The surface that the binder covers is mostly helical: a greasy strip of leucines and an isoleucine, edged by acidic and polar residues, with a short polar loop at one side. It belongs to a bacterial transcriptional activator domain-containing protein from Bacillus sp. MUM 116. The binder is a nanobody, numbered here sequentially along its chain. Every structure and every binding effect described below is computed from models, not measured at the bench.

Target: MLDVDHFLKVLSDSTNVSQSDRIKSLLKAESLYRGDFFEEYSYESYLETEREQLRHTFLNILIELARYYWDCKDYINGMKYYEKSLEKDPYQDHVYVEYIDRLL
Starting nanobody: QVQLQESGGGLVQAGGSLRLSCAASGTSSRILIMGWYRQAPGKEREFVATISYDGSTNYADSVKGRFTISRDNAKNTVYLQMNSLKPEDTAVYYCAVTLLLNIGEKYWGQGTQVTVSS

Here is the predicted structure of the unmutated complex.
């Protein structure tokens, strides 16, 4: 199974499970994500759209993990995931606002 | 916004068959999961069947062997073939999808009525 197929399978399986099982699946998906998915086919324009969708999904996984840990009062991991998302894309205004609000 | 258009519901005698369809439009996102849920009067909405982007299927025990889910990824359409229908299958059937771009949300159709008479 290709790494991207495994990533997508883990995400598909996360939708009808308990919250704790969902978080385990999102942590697994995070570990499987590679920013170079389809890089060897970068000349294919339809795969560029797919890579953008995967990247966007990965950023959302990071934010969902950040929110989960913060709500559980695990602020070390909550901050880690907010900062990881902003490191990957520093122009996410809504993430930046949400993170600042949590720190105050 | 993703829009879901259901069709194929109706009135059928017990032992008969129906085929439901649901077409998704208004999104460029890959659809990870497409599925069917149903709600009978006075009951909670219950799971019927799902099909993932790779063709993997899940069925509620009450419909296994009688219902078959399939999808056409080129048309973003999911189908539910319902055979050997029973009066207890009477319900409003809802299409639901999960998008790659927004995995935390499920999008619902308006529902289509299936009525099975004895």
């Amino acid at each position: 199974m290709l790494d991207v197929d495994h990533f997508l399978k883990v995400l598909s399986d996360s939708t009808n499970v308990s919250q704790s099982d969902r978080i385990k699946s999102l942590l697994k998906a995070e570990s499987l994500y590679r920013g170079d998915f389809f890089e060897e086919y970068s000349y294919e324009s339809y795969l560029e759209t797919e890579r953008e969708q995967l990247r966007h999904t990965f950023l959302n996984i990071l934010i969902e993990l950040a929110r989960y840990y913060w709500d559980c009062k695990d602020y070390i991991n909550g901050m880690k995931y907010y900062e990881k998302s902003l490191e990957k894309d520093p122009y996410q205004d809504h993430v930046y606002v949400e993170y600042i609000d949590r720190l105050l | 916004q993703v829009q879901l258009q259901e069709s194929g519901g109706g009135l059928v005698q017990a032992g008969g068959s129906l085929r439901l369809s649901c077409a998704a439009s208004g999104t460029s996102s890959r659809i990870l999961i497409m599925g069917w849920y149903r709600q009978a009067p006075g009951k909670e909405r219950e799971f019927v069947a799902t099909i993932s982007y790779d063709g993997s299927t899940n069925y509620a025990d009450s419909v296994k062997g009688r219902f078959t889910i399939s999808r056409d990824n080129a048309k973003n359409t999911v189908y539910l073939q319902m055979n050997s229908l029973k009066p207890e299958d009477t319900a409003v059937y809802y299409c639901a999808v999960t998008l790659l771009l927004n995995i935390g949300e499920k999008y619902w159709g308006q529902g289509t009525q299936v009525t099975v008479s004895s």

In the starting model, the nanobody's CDR3 lies along the greasy strip. L100 packs on target L8 and T57, L101 on Q53 and H56, and I103 on I61, while T98 rests on loop residue T15 and K106 hydrogen-bonds to N16. From CDR1, R30 forms a salt bridge with target E50, L32 packs on L11, and I33 packs on S12 and T15. From CDR2, Y53 packs on L8 and hydrogen-bonds to the backbone of D5.

Each mutant is compared with the incumbent, the best design so far, and replaces it only if its predicted effect is positive.

Mutant 1: positions 29 and 50

The substitutions are S to N at position 29 and T to I at position 50. In the incumbent, S29 only grazes target Q53, and T50 only grazes N16. The predicted effect is negative, and the incumbent stays. The model cannot place the mutant's interface reliably, so no new contacts can be read. Isoleucine gives up threonine's hydroxyl beside polar N16, which may contribute, but the two changes are not separated.

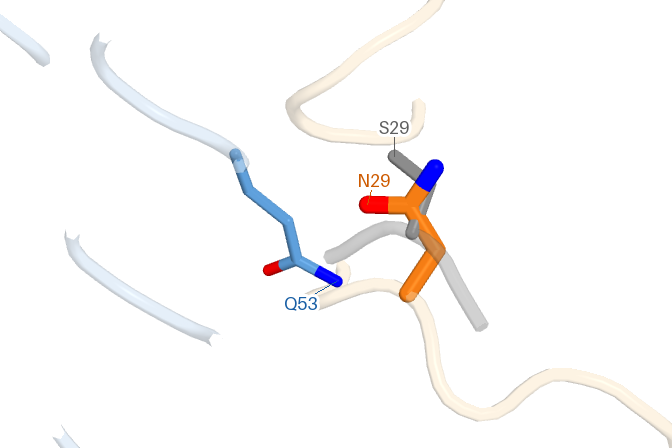
Close-up of S29N near target Q53, with the old side chain in gray, the new one in orange and the target in blue. In every panel, a dashed line is a polar contact in that particular model; the text follows the consensus of the predictions, so the two can differ.

Mutant 2: position 32

Here L becomes V at position 32, in CDR1. The incumbent's L32 packs on target L11. Swapping it has a negative predicted effect, so L32 is kept. The new contacts are not resolved with any certainty. Valine is smaller than leucine and branches closer to the backbone, so it probably covers L11 less well.

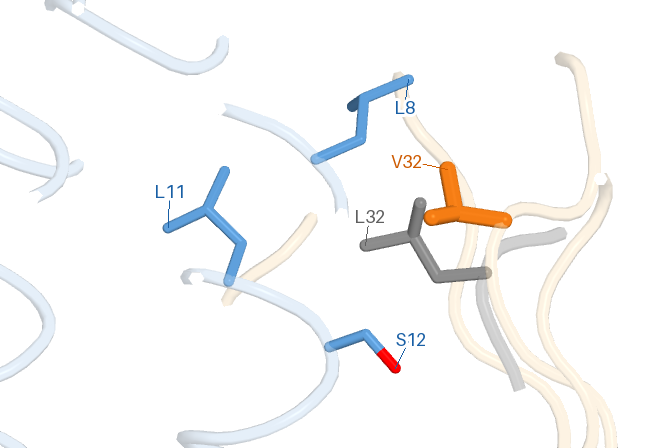
Close-up of L32V beside target L8, L11 and S12.

Mutant 3: positions 33 and 101

This mutant combines I to Y at position 33 with L to G at position 101. I33 packs on target S12 and T15; L101 packs on Q53 and H56, and its backbone hydrogen-bonds to N60. For the pair, the predicted effect is negative, and neither change is carried forward. No dependable arrangement emerges from the model. Glycine has no side chain to lay against Q53 and H56, a likely cost, though tyrosine's share is unknown.

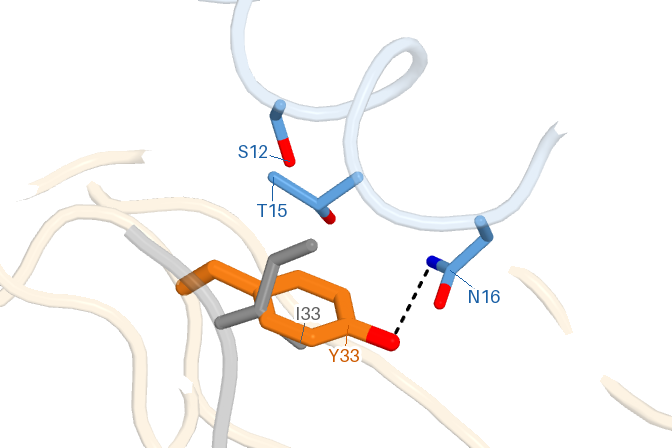
Close-up of I33Y with target S12, T15 and N16.

Mutant 4: positions 100 and 103

Two CDR3 residues change: L to A at position 100 and I to L at position 103. L100 packs on target L8 and T57 and hydrogen-bonds to T57 through its backbone, while I103 packs on I61. The incumbent survives, because the predicted effect is negative. The new interface is too uncertain to describe. Alanine is probably too small to fill leucine's place, but this mutant cannot say which substitution matters more.

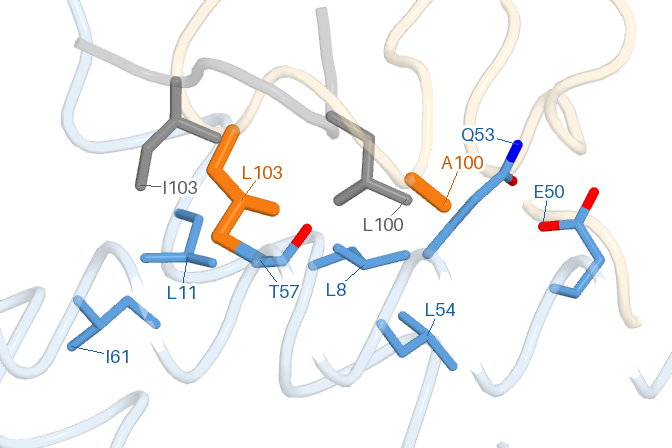
Close-up of L100A and I103L with target L8, L11, E50, Q53, L54, T57 and I61.

Mutant 5: position 103

Now I to L at position 103 is made alone, so its own effect can be seen. The residue being replaced packs on target I61. Even by itself, the predicted effect is negative, and I103 remains. The model offers no trustworthy new contacts. Both side chains are greasy and equal in size, so the difference may lie in their shape against I61.

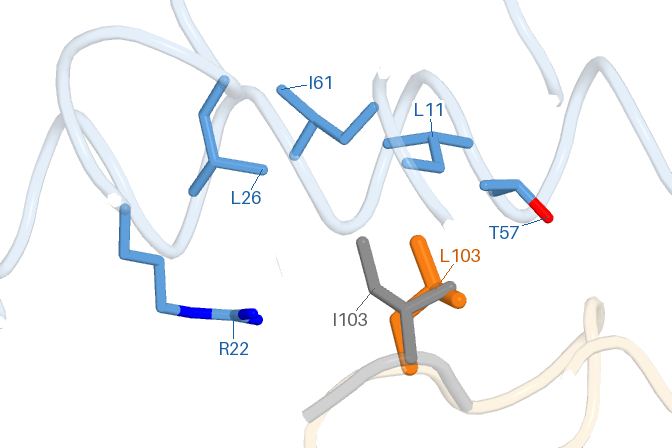
Close-up of I103L with target L11, R22, L26, T57 and I61.

Mutant 6: positions 28 and 29

The substitutions are S to R at position 28 and S to T at position 29. Both serines sit by target Q53: S28 hydrogen-bonds to it through its backbone, and S29 merely brushes it. The predicted effect is negative, leaving the incumbent unchanged. The new contacts remain unclear. Arginine brings a positive charge to a spot facing neutral Q53, which may be poorly used there, but the pair is not separated.

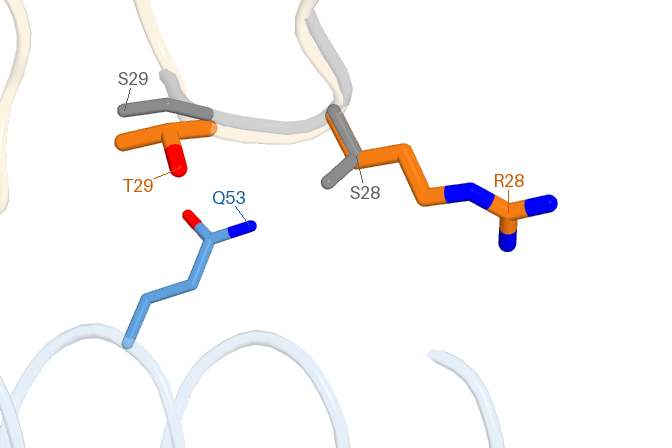
Close-up of S28R and S29T by target Q53, with the mutant laid onto the earlier design's pose.

Mutant 7: position 52

A single CDR2 change turns S to T at position 52. S52 makes only slight contact with target S12. Despite the modest edit, the predicted effect is negative, and S52 stays. Its new surroundings cannot be read with confidence. Threonine adds one methyl group, which may crowd a tight spot.

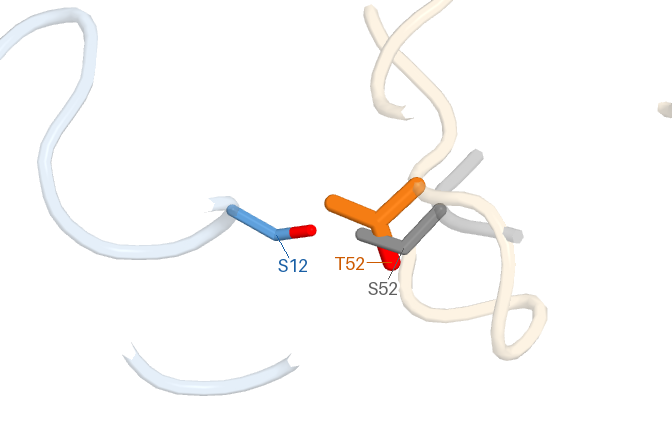
Close-up of S52T facing target S12.

Mutant 8: position 104

In CDR3, G becomes Q at position 104. The glycine has no side chain and only skims target R22. The predicted effect is positive, and this mutant becomes the incumbent. Q104 now hydrogen-bonds to target E64, while the backbone hydrogen bond from R30 to Q53 is lost. The likely gain is a polar side chain long enough to reach an acidic residue.

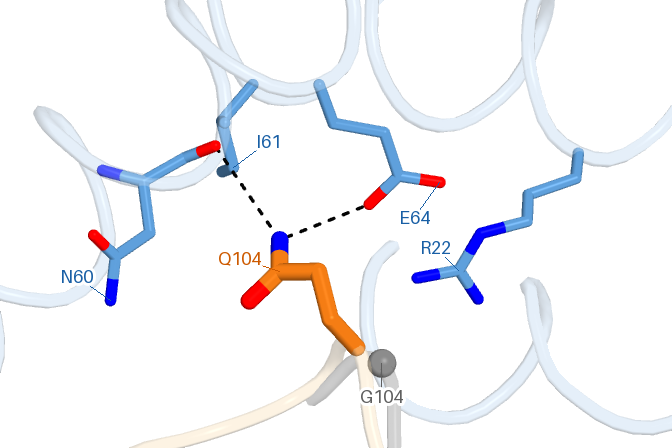
Close-up of G104Q with target R22, N60, I61 and E64.

Mutant 9: position 32

Position 32 changes again, this time from L to I. In the new incumbent, L32 lies lightly against target L8, L11 and S12. The predicted effect is strongly negative, so leucine stays. The model gives no reliable view of the isoleucine. Because the two residues are the same size, shape is the likelier problem: like valine, isoleucine branches next to the backbone.

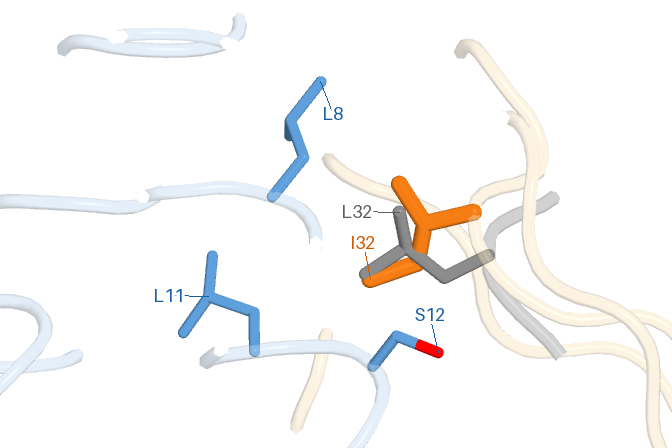
Close-up of L32I with target L8, L11 and S12.

Mutant 10: positions 29 and 100

This mutant pairs S to T at position 29 with L to Q at position 100. S29 grazes target Q53; L100 packs on L8, L54 and T57, and its backbone hydrogen-bonds to T57. Together they have a strongly negative predicted effect, and both are dropped. The altered contacts are unresolved. Putting a polar side chain against L8 and L54 is a plausible cause, though S29T is not ruled out.

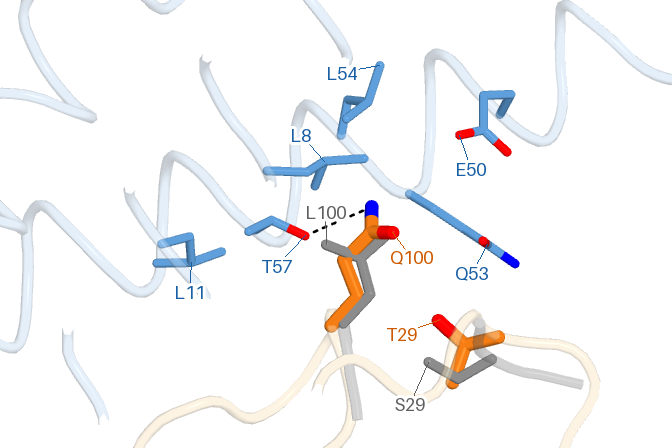
Close-up of L100Q and S29T with target L8, L11, E50, Q53, L54 and T57.

Mutant 11: positions 53 and 56

Two CDR2 residues change, Y to R at position 53 and S to N at position 56. Y53 packs on target L8, and its side chain hydrogen-bonds to the backbone of D5 and K9; S56 only touches K9 in passing. The predicted effect is strongly negative, and the incumbent holds. No new interface can be trusted. Arginine loses tyrosine's aromatic ring and places positive charge near positive K9, a likely mismatch, with N56's part unknown.

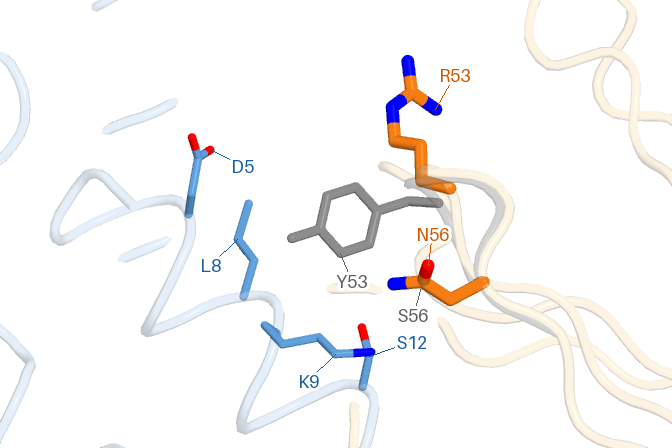
Close-up of Y53R and S56N with target D5, L8, K9 and S12, the mutant laid onto the earlier design's pose.

Mutant 12: positions 28 and 50

Here S becomes Y at position 28 and T becomes H at position 50. Their starting contacts are faint: S28 with target Q53, T50 with N16. The predicted effect is neutral, so the incumbent is retained. Y28 now packs on Q53 and hydrogen-bonds to it through its backbone, H50 packs on and hydrogen-bonds to N16, and R30 regains its backbone hydrogen bond to Q53. These added contacts do not explain the lack of gain.

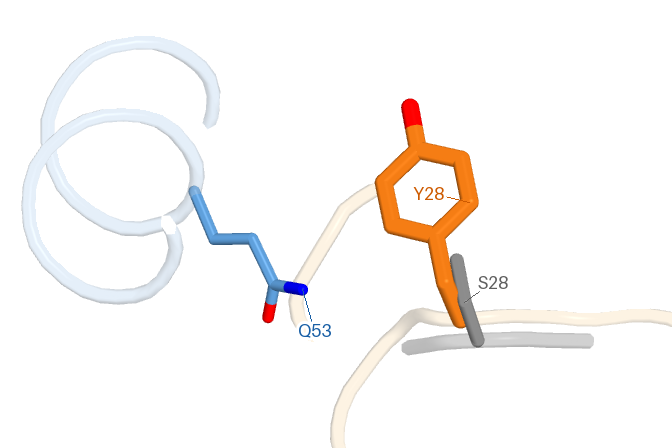
Close-up of S28Y against target Q53.

Mutant 13: positions 56 and 101

The substitutions are S to Q at position 56 and L to I at position 101. S56 barely meets target K9, while L101 packs on Q53 and H56. The predicted effect is strongly positive, and both changes enter the new incumbent. Q56 hydrogen-bonds to K9, I101 keeps its packing on H56 but not on Q53, and S28 gains a hydrogen bond to Q53. The longer polar side chain at position 56 may help, but the credit cannot be divided.

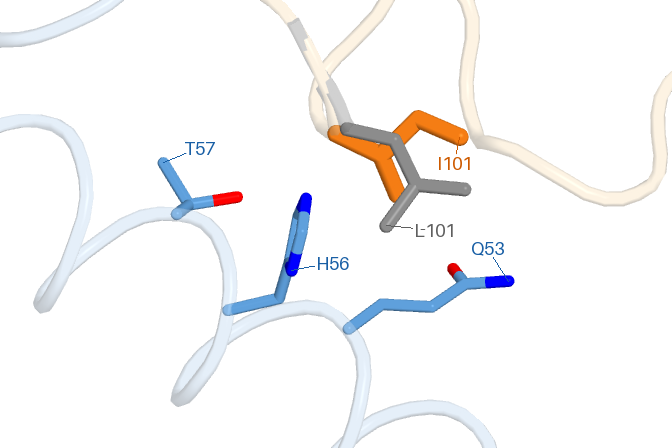
Close-up of L101I with target Q53, H56 and T57.

Mutant 14: positions 50 and 53

This mutant has T to V at position 50 and Y to I at position 53. T50 grazes target N16; Y53 packs on L8 and hydrogen-bonds to the backbone of D5 and K9. The predicted effect is strongly negative, and neither substitution is kept. The model does not settle on new contacts. Isoleucine can be greasy against L8 but has no hydroxyl for those hydrogen bonds, which probably hurts; T50V may add to it.

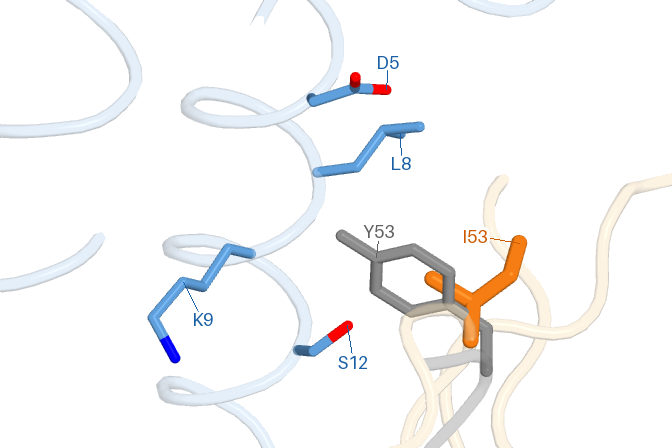
Close-up of Y53I with target D5, L8, K9 and S12.

Mutant 15: positions 28 and 33

In CDR1, S becomes G at position 28 and I becomes V at position 33. S28 hydrogen-bonds to target Q53 through both backbone and side chain, and I33 packs on S12 and T15. The predicted effect is positive, making this the incumbent. G28 keeps the backbone hydrogen bond, and V33 packs on S12 alone. L100 gains packing on E50 but loses T57, I103 packs on I61, and R30 no longer packs on L8. The smaller side chains may let the loops settle better, though neither is tested alone.

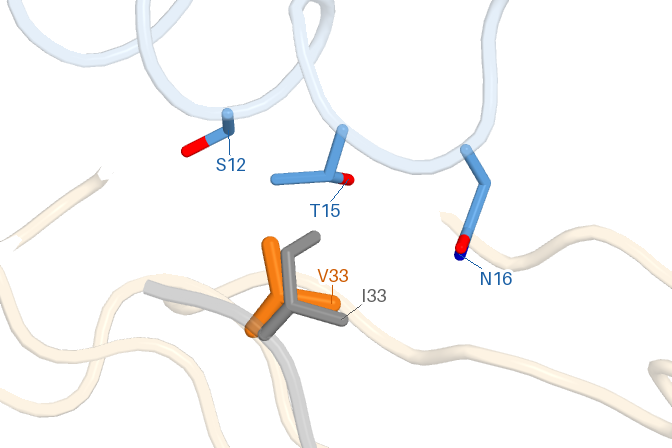
Close-up of I33V with target S12, T15 and N16.

Mutant 16: positions 33 and 106

V to Y at position 33 is joined by K to R at position 106. V33 packs on target S12, and K106 hydrogen-bonds to N16. The predicted effect is strongly negative, so V33 and K106 remain. Y33 packs on T15 instead of S12, R106 only skims N16, and L100 loses its packing on E50. Tyrosine's bulk may disturb the neighboring contacts, but K106R could share the blame.

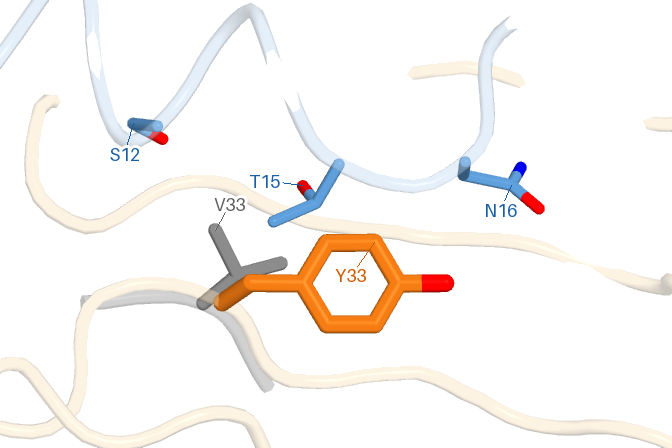
Close-up of V33Y with target S12, T15 and N16.

Mutant 17: positions 33 and 50

The same V to Y at position 33 now comes with T to Q at position 50. V33 packs on target S12, and T50 lightly touches N16. Again the predicted effect is strongly negative, and the incumbent stands. Y33 packs on T15, and both Y33 and Q50 hydrogen-bond to N16. Those extra hydrogen bonds do not explain the result; tyrosine's size is a possible cause, not an established one.

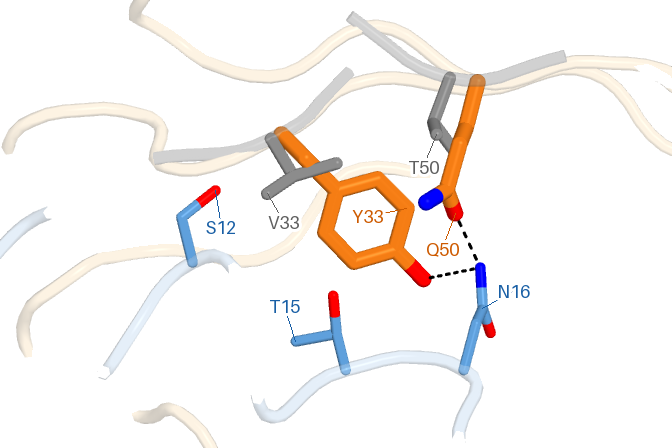
Close-up of V33Y and T50Q with target S12, T15 and N16.

Mutant 18: positions 29 and 104

The substitutions are S to Q at position 29 and Q to Y at position 104. S29 brushes target Q53, and Q104 hydrogen-bonds to E64. The predicted effect is strongly negative, and the incumbent is unchanged. Its new contacts cannot be assigned. A bulky aromatic ring may not fit where glutamine does, although S29Q is also present.

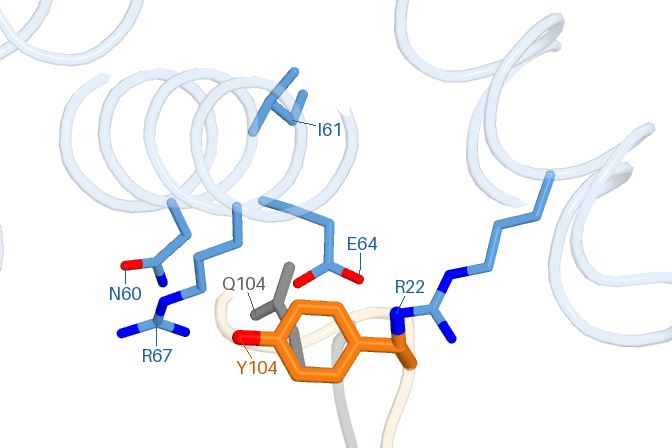
Close-up of Q104Y with target R22, N60, I61, E64 and R67.

The best design

The best design overall is the mutant from positions 28 and 33, carrying G28, V33, Q56, I101 and Q104. Its predicted effect relative to the starting nanobody is strongly positive, and its modelled interface is confident.

Final nanobody: QVQLQESGGGLVQAGGSLRLSCAASGTGSRILVMGWYRQAPGKEREFVATISYDGQTNYADSVKGRFTISRDNAKNTVYLQMNSLKPEDTAVYYCAVTLLINIQEKYWGQGTQVTVSS

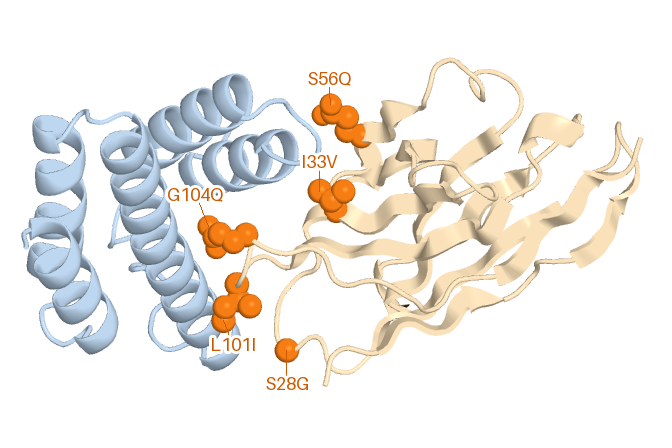
The whole final complex, with the target in pale blue, the binder in pale orange and the side chains that differ from the start as orange spheres.

What this target wants from a binder

The predictions favor a greasy core with polar contacts around it. Leucine at position 32 suits L11: valine and isoleucine each fail there alone. Isoleucine at position 103 suits I61 better than leucine does. Leucine at position 100 sits among L8, E50 and L54, and alanine and glutamine both fare badly there, though always in company. At position 101, isoleucine is compatible with the best design, while glycine appears only in a losing pair.

Around that core, Y53 is worth keeping for its ring on L8 and its hydrogen bond to the backbone of D5; arginine and isoleucine both accompany large predicted losses. Glutamine at position 104 reaches E64, and its gain is seen in isolation. Glutamine at position 56 reaches K9, but its benefit is tied to I101. R30, which pairs with E50, and T98, which packs on T15, are never varied, so their importance is inferred from contacts alone. K106 also bonds to N16, and its one replacement is confounded.

Small residues look best where CDR1 and CDR2 come close to the target. Valine at position 33 and glycine at position 28 arrive together in a gain, tyrosine at position 33 appears only in losing mutants, and even threonine at position 52 is unfavorable. No change at position 29 or 50 comes with a gain, but none is tested alone. The predictions advise against trimming or polarizing the greasy core, adding bulk at position 33, and counting hydrogen bonds as proof of improvement.